# A nanobody at the helical face of a Streptomyces HEPN domain

The target was a SAV-6107-like HEPN domain-containing protein from Streptomyces, possibly just one domain of it.

Target sequence: MRAEAPVHRWPDVGRMVDWRSADALVLTADSVLNRAVEAPPARELVEERSRRLRRGLGEWCEVFAGATHPGARALVRAGRRRVSRPEGGGGEENAWLVLRQVAALVRGFHDLAVRLRGHEGAESP

Starting nanobody sequence: QVQLQESGGGLVQAGGSLRLSCAASGSISYRNRYTWYRQAPGKQREWVATMKGFLLLKYASSVEGRFTLSRDNAKNTVYLQMNSLKPEDTAVYYCNLQKNGEEYWGQGTQVTVSS

This is the structural model for those sequences.
């Protein structure tokens, strides 16, 4: 007989997430990540994307705040650091590079949530 | 500034469904928080569900699994789909919007669930 106790706590993403909005947000993140790192868009677009993606990143951190899986906790810690920092991080950081990091975290949360939504039937470890 | 109009209330038998709408006069954005509250006669107003910001949805335990939030950004409208309705869901339902530190309320829509 094998143990049936759950190993980790996960959020109920099917109930907690507006998936139309989440899918639109990840498309925004992908548009950032698909652009060459050395070719930033206009400053105004960087600022607009940063506000949008940082807001969504904060909400993802809230969705996963109670998760116990180490990978989810790492995403939440990284996300909280980026949400709490000013755009461009304390002055000398390149806002475009920071935006790309925010976008990567949004993509990471989205990928994780999609796997959880894909069911219950996700398999065992 | 922003005006909210609820609709979709009415009389329904227990087990039935209704969809409430909250149409806003301004654009819906990820910076807005939309909340449904309800108030039954003689009771305090109670929280039902919140669409927080961009993607996060939260529900009161009394409606979890039966009520579902959604939005249509093109129509600037938030919906509350209410399934498996019970007589204790009878109340006036209010839409609330928090935007730019300001708070707006609709006039409410009556939902009556008969046994």
């Amino acid at each position: 007989m094998r143990a049936e106790a759950p190993v980790h706590r996960w959020p109920d993403v099917g109930r907690m997430v507006d998936w139309r909005s989440a899918d639109a947000l990840v498309l925004t993140a992908d548009s950032v990540l698909n652009r060459a790192v050395e070719a930033p868009p206009a400053r105004e677009l960087v600022e607009e994307r940063s506000r949008r993606l940082r807001r969504g990143l904060g909400e993802w951190c809230e969705v996963f705040a109670g998760a116990t899986h180490p990978g989810a906790r790492a995403l939440v810690r990284a996300g909280r650091r980026r949400v709490s920092r000013p755009e461009g991080g304390g002055g000398e950081e390149n806002a475009w590079l920071v935006l790309r990091q925010v976008a990567a975290l949004v993509r990471g949360f989205h990928d994780l949530a999609v796997r959880l939504r894909g069911h219950e039937g996700a398999e065992s470890p | 500034q922003v005006q909210l109009q609820e609709s979709g209330g009415g009389l329904v038998q227990a087990g039935g469904s209704l969809r409430l709408s909250c149409a806003a006069s301004g654009s819906i954005s990820y910076r807005n928080r939309y909340t449904w509250y309800r108030q039954a006669p003689g009771k305090q107003r109670e929280w039902v569900a919140t669409m927080k910001g961009f993607l996060l949805l939260k529900y009161a335990s009394s409606v979890e699994g039966r009520f579902t939030l959604s939005r249509d950004n093109a129509k600037n409208t938030v919906y509350l789909q209410m399934n498996s309705l019970k007589p204790e869901d009878t109340a006036v339902y209010y839409c609330n919007l928090q935007k730019n530190g300001e708070e707006y309320w609709g006039q409410g829509t009556q939902v009556t669930v008969s046994s």

The target's site was mostly helical, with nonpolar residues (Met16, Val17, Leu25, Trp60), a basic cluster (Arg51, Arg52, Arg55) and acidic groups (Asp18, Glu59, Glu62). The nanobody met it mainly through CDR2. Numbering is sequential along each chain and follows no antibody scheme. All structures and outcomes below are computational predictions, and none was measured in an experiment.

## CDR1 and the tip of CDR2

The first candidate put phenylalanine in place of the binder's Arg31 and ranked lower than the start. Arginine had sat near the like charge of target Arg51. The variant could not be placed reliably, so contacts offered no explanation.

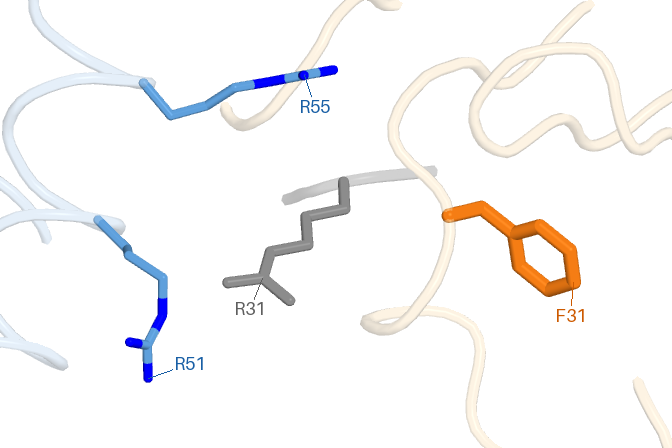
Phenylalanine in place of Arg31 (old side chain gray, new orange), laid onto the earlier pose near target Arg51 and Arg55 (blue). Here and below, any dashes link polar atoms that lie close in one sampled model; only those that persist from model to model count as bonds in the text.

Valine in place of the binder's Phe54 brought a large predicted gain and gave the new working design. The ring had rested on target Leu25 and Arg52, whereas valine lay against Leu25, Arg55, Gly56 and Glu59. Binder Gly53 gained a backbone hydrogen bond to target Glu59, and binder Leu55 reached target Ala22. The smaller side chain probably let the loop settle closer.

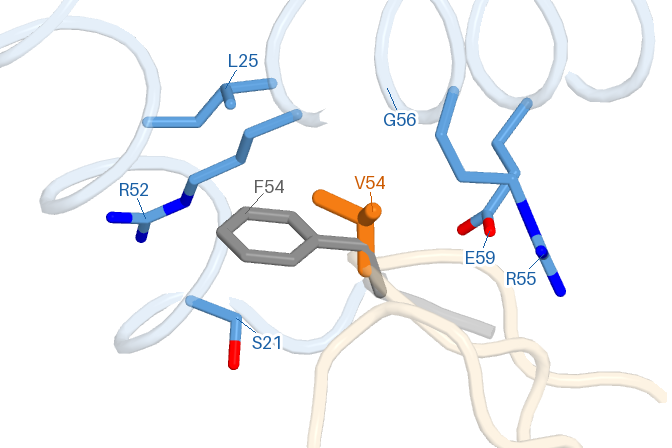
Valine in place of Phe54, with target Leu25, Arg52, Arg55, Gly56 and Glu59.

With aspartate in place of Arg31 and phenylalanine in place of Leu56, predicted binding was weaker. The aspartate formed a salt bridge with target Arg55, and the ring added target Val63 to leucine's contacts. However, binder Lys58 lost its salt bridge to target Glu62, which may have outweighed those additions.

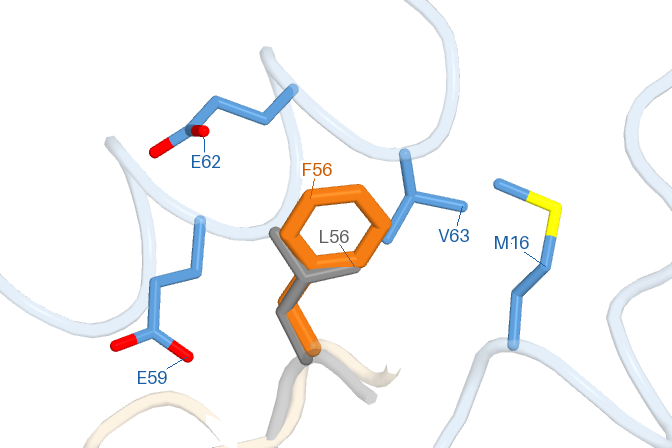
Phenylalanine in place of Leu56, with target Met16, Glu59, Glu62 and Val63.

## CDR2 along Met16 and Glu62

Histidine in place of Val54, together with proline in place of Leu57, ranked far lower. No dependable pose emerged. Leu57 had shared a backbone hydrogen bond with target Met16, and proline has no amide hydrogen to donate, but the two mutations could not be judged separately.

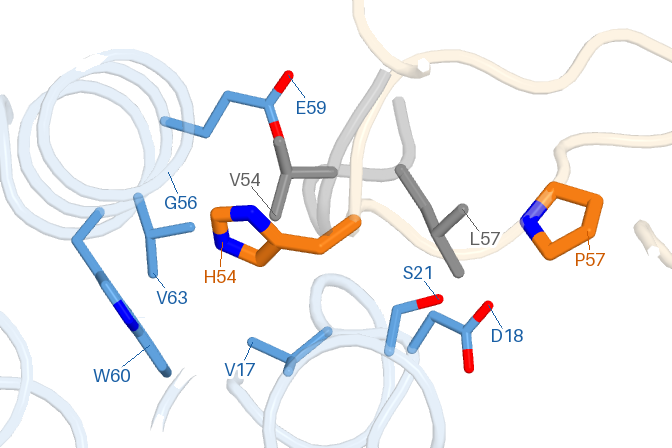
Histidine in place of Val54 and proline in place of Leu57, with target Val17, Asp18, Ser21 and Glu59.

Arginine in place of Leu56 was expected to hurt badly. It stayed against target Glu59 and Glu62 without forming a salt bridge, and it gave up leucine's contact with target Met16. Binder Lys52 also lost its pairing with target Glu62. Despite the nearby acids, this position seemed to need nonpolar surface.

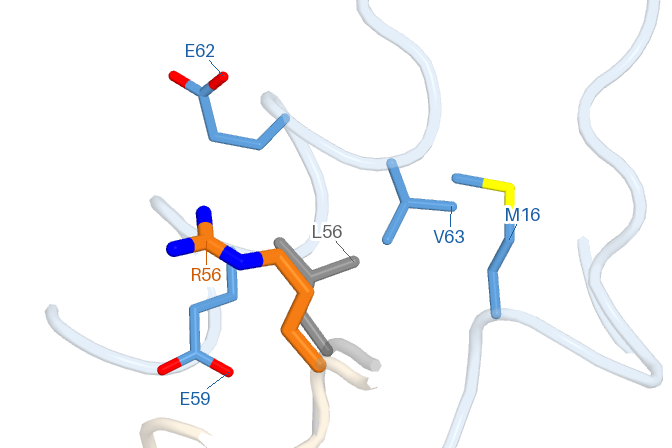
Arginine in place of Leu56, with target Met16, Glu59 and Glu62.

Asparagine in place of Lys58 made a poorer predicted binder. Lysine had formed a salt bridge with target Glu62, while the short, neutral amide made no lasting contact. Reach and positive charge both plausibly mattered.

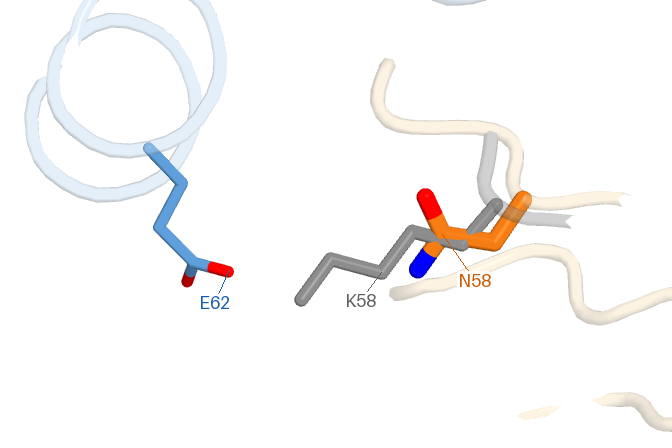
Asparagine in place of Lys58, with target Glu62.

Phenylalanine in place of Leu57 was a predicted loss. It kept the backbone bond to target Met16 and the packing against Met16, Val17 and Asp18. Farther away, binder Val54 left target Leu25 and binder Gly53 lost its bond to target Glu59, suggesting that the ring shifted the loop.

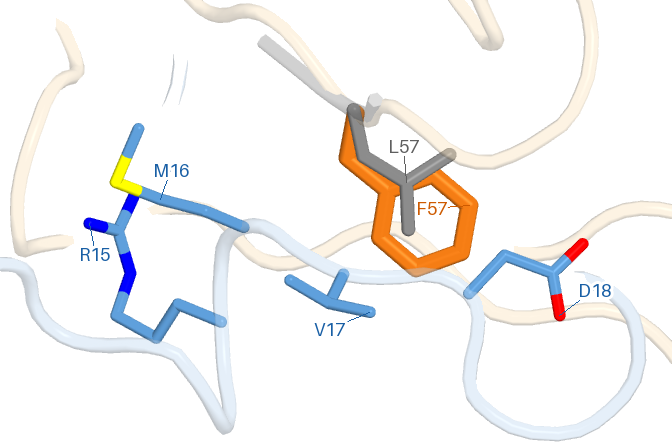
Phenylalanine in place of Leu57, with target Met16, Val17 and Asp18.

Alanine in place of Gly53, paired with phenylalanine in place of Leu56, left the ranking about level, and neither was kept. Alanine preserved the backbone bond to target Glu59. The ring again reached target Val63, and binder Lys58 again lost target Glu62, so gains and losses may have cancelled.

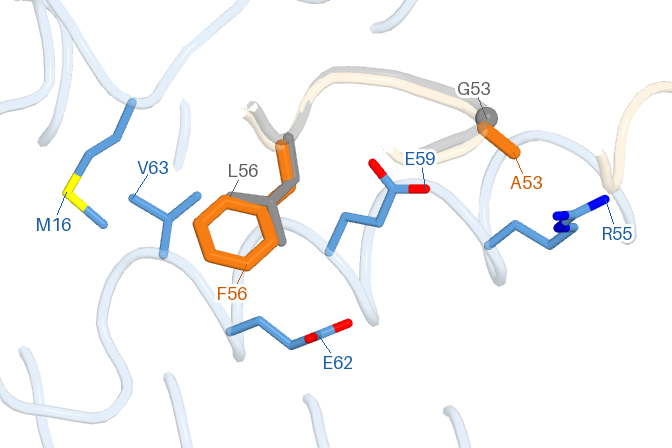
Phenylalanine in place of Leu56 and alanine in place of Gly53, with target Met16, Glu59, Glu62 and Val63.

## The arginine cluster and the patch around Trp60

Aspartate in place of Tyr30 left predicted binding essentially unchanged, so tyrosine stayed. Packing against target Arg51 and Arg52 gave way to salt bridges with Arg52 and Arg55, apparently an even trade.

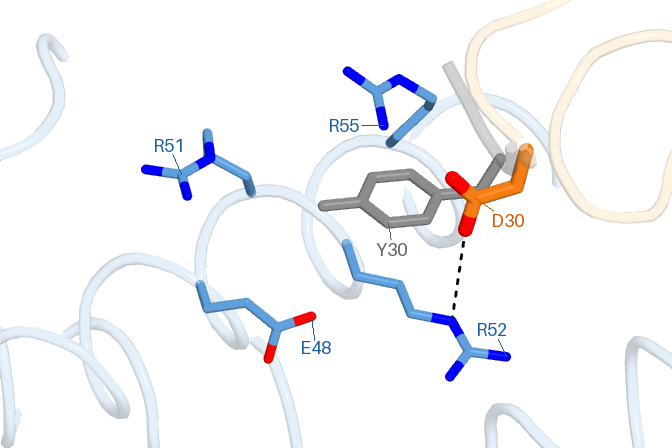
Aspartate in place of Tyr30, with target Arg51, Arg52 and Arg55.

A candidate with aspartate in place of Arg31 and phenylalanine in place of Leu55 ranked higher and became the working design. Aspartate replaced the repulsion near target Arg51 with a salt bridge to target Arg55. The ring retained leucine's backbone bonds and its packing on target Val17, Ala22, Glu59 and Trp60, while extending to Asp18, Ser21, Leu25 and Gly56. Binder Glu64 lost its salt bridge to target Arg15. Better charge matching and fuller packing were both plausible causes, but neither mutation was tried alone.

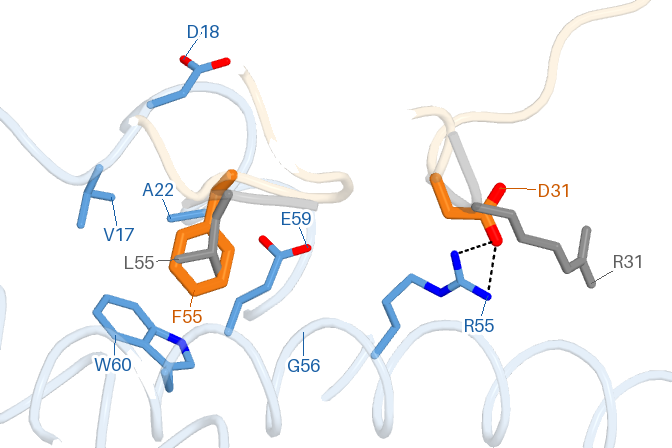
Phenylalanine in place of Leu55 and aspartate in place of Arg31, with target Val17, Ala22, Arg55 and Trp60.

## CDR2 around Arg55 and Glu59

With tyrosine in place of Val54 and glutamine in place of Tyr59, predicted binding was much weaker. The new tyrosine hydrogen-bonded to target Arg52 but lacked valine's packing on Gly56 and Glu59. Glutamine turned a glancing contact with target Arg15 into a hydrogen bond to its backbone, while binder Leu56 lost target Met16. The result fitted crowding at position 54, though glutamine may have contributed.

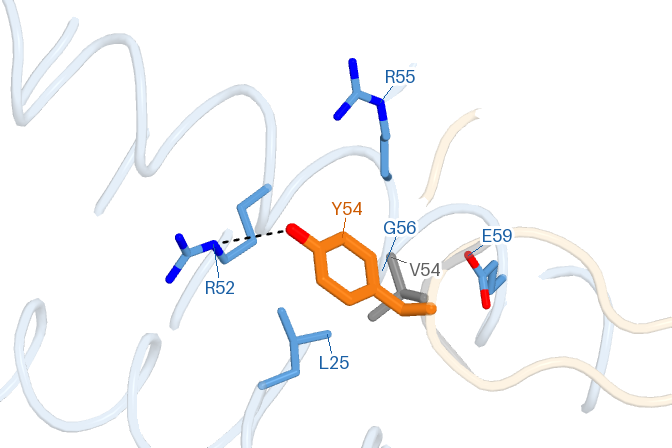
Tyrosine in place of Val54, with target Leu25, Arg52, Gly56 and Glu59.

Glutamate in place of Gly53 was expected to help and joined the working design. Glycine had only grazed target Glu59. Glutamate made a backbone hydrogen bond to it and lay against target Arg55, while binder Asp31 traded a backbone bond to Arg55 for a salt bridge with target Arg51. These contacts apparently outweighed having two carboxylates close together.

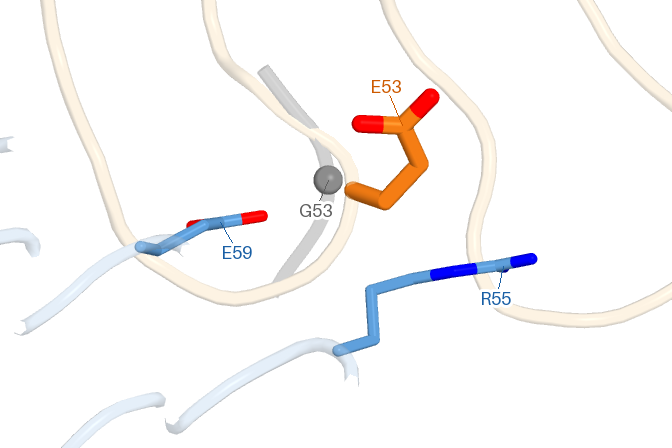
Glutamate in place of Gly53, with target Arg55 and Glu59.

Histidine in place of Glu53, combined with lysine in place of Leu56, gave a large predicted loss. Histidine kept glutamate's contacts without its negative charge. Lysine paired with target Glu62 but, like arginine earlier, abandoned target Met16. Binder Asp31, Lys58 and Arg71 lost salt bridges to target Arg51, Glu62 and Asp18, respectively, so the new pairing seemed a poor exchange.

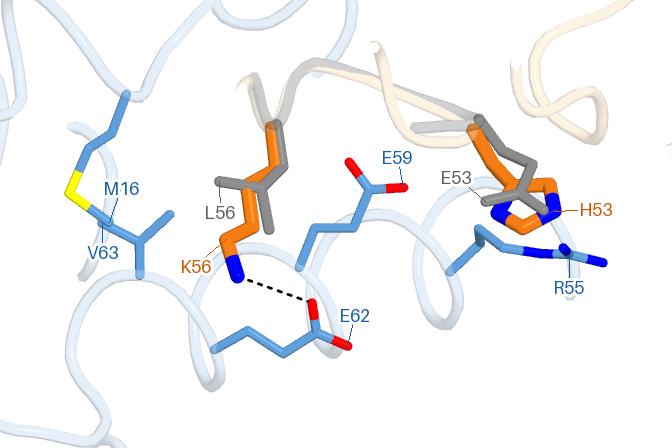
Lysine in place of Leu56 and histidine in place of Glu53, with target Met16, Arg55, Glu59 and Glu62.

Asparagine in place of Val54 ranked lower. It added a hydrogen bond to target Glu59 but lost the packing on Leu25 and Arg55 and the backbone bond to Ser21. Small size alone appeared insufficient, and nonpolar character probably mattered too.

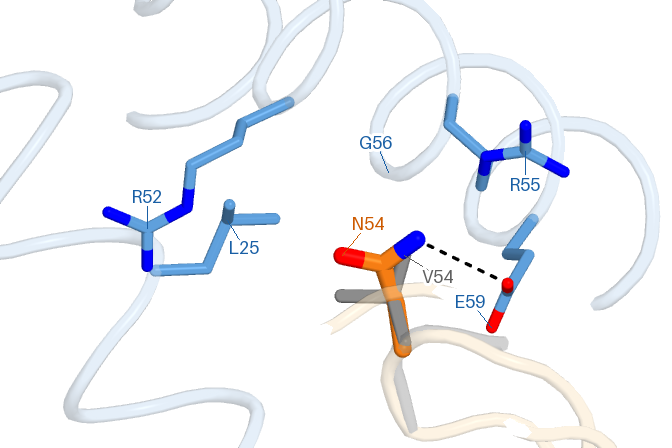
Asparagine in place of Val54, with target Leu25, Arg55 and Glu59.

Glycine in place of Glu53, along with leucine in place of Val54, produced a far poorer predicted binder. Glycine reversed the earlier mutation and scarcely met target Glu59. Leucine held target Leu25 and Arg55 but no longer packed on Gly56 or Glu59, and binder Leu56 lost target Met16. Even a modestly longer side chain may have fitted badly, although the reversion probably also counted.

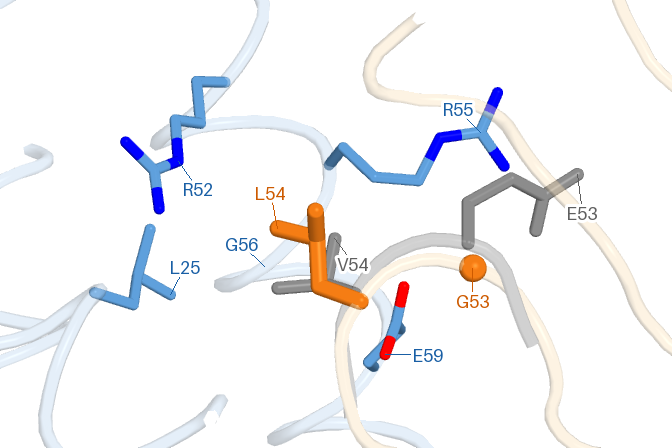
Leucine in place of Val54 and glycine in place of Glu53, with target Leu25, Arg55, Gly56 and Glu59.

Isoleucine in place of Lys52 was expected to hurt. It touched target Glu59 but could not replace lysine's salt bridge with Glu62, the likely reason for the loss. Binder Glu53 also came away from target Arg55.

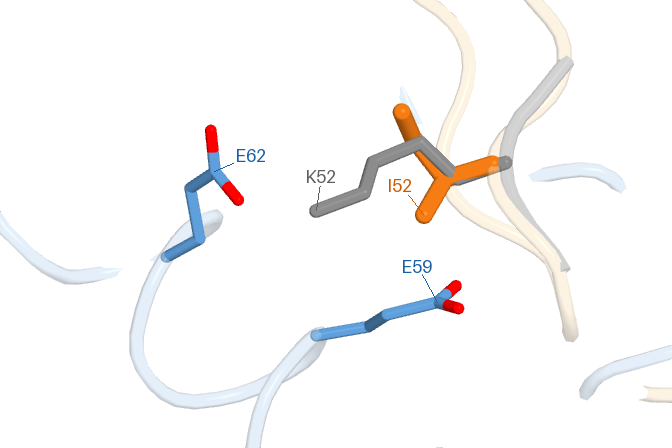
Isoleucine in place of Lys52, with target Glu59 and Glu62.

## The interface as a whole

The best design carried Asp31, Glu53, Val54 and Phe55. It ranked far higher than the start, with a confidently modelled interface.

Final sequence: QVQLQESGGGLVQAGGSLRLSCAASGSISYDNRYTWYRQAPGKQREWVATMKEVFLLKYASSVEGRFTLSRDNAKNTVYLQMNSLKPEDTAVYYCNLQKNGEEYWGQGTQVTVSS

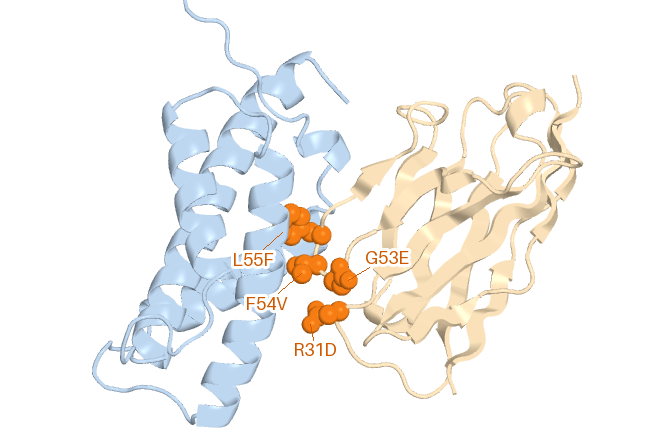
The final complex, with the target pale blue, the binder pale orange and side chains changed from the start as orange spheres.

The predictions favored a nonpolar CDR2 core in the binder: compact valine at 54 against target Leu25 and Gly56, phenylalanine at 55 between target Val17 and Trp60, and leucines at 56 and 57 on target Met16. The loop's backbone anchored it through hydrogen bonds to target Met16, Asp18, Ser21 and Glu59.

Around that core, they favored binder Asp31 and Glu53 toward the target's arginines, and Lys52 and Lys58 toward target Glu62, with framework Arg71 meeting target Asp18. Asp31 and Phe55 were supported only as a pair. The predictions argued against larger or polar residues at 54, positive charge at 56, a ring at 57 and neutral replacements for either lysine. An added hydrogen bond or salt bridge generally brought no predicted gain when it came at the expense of core packing.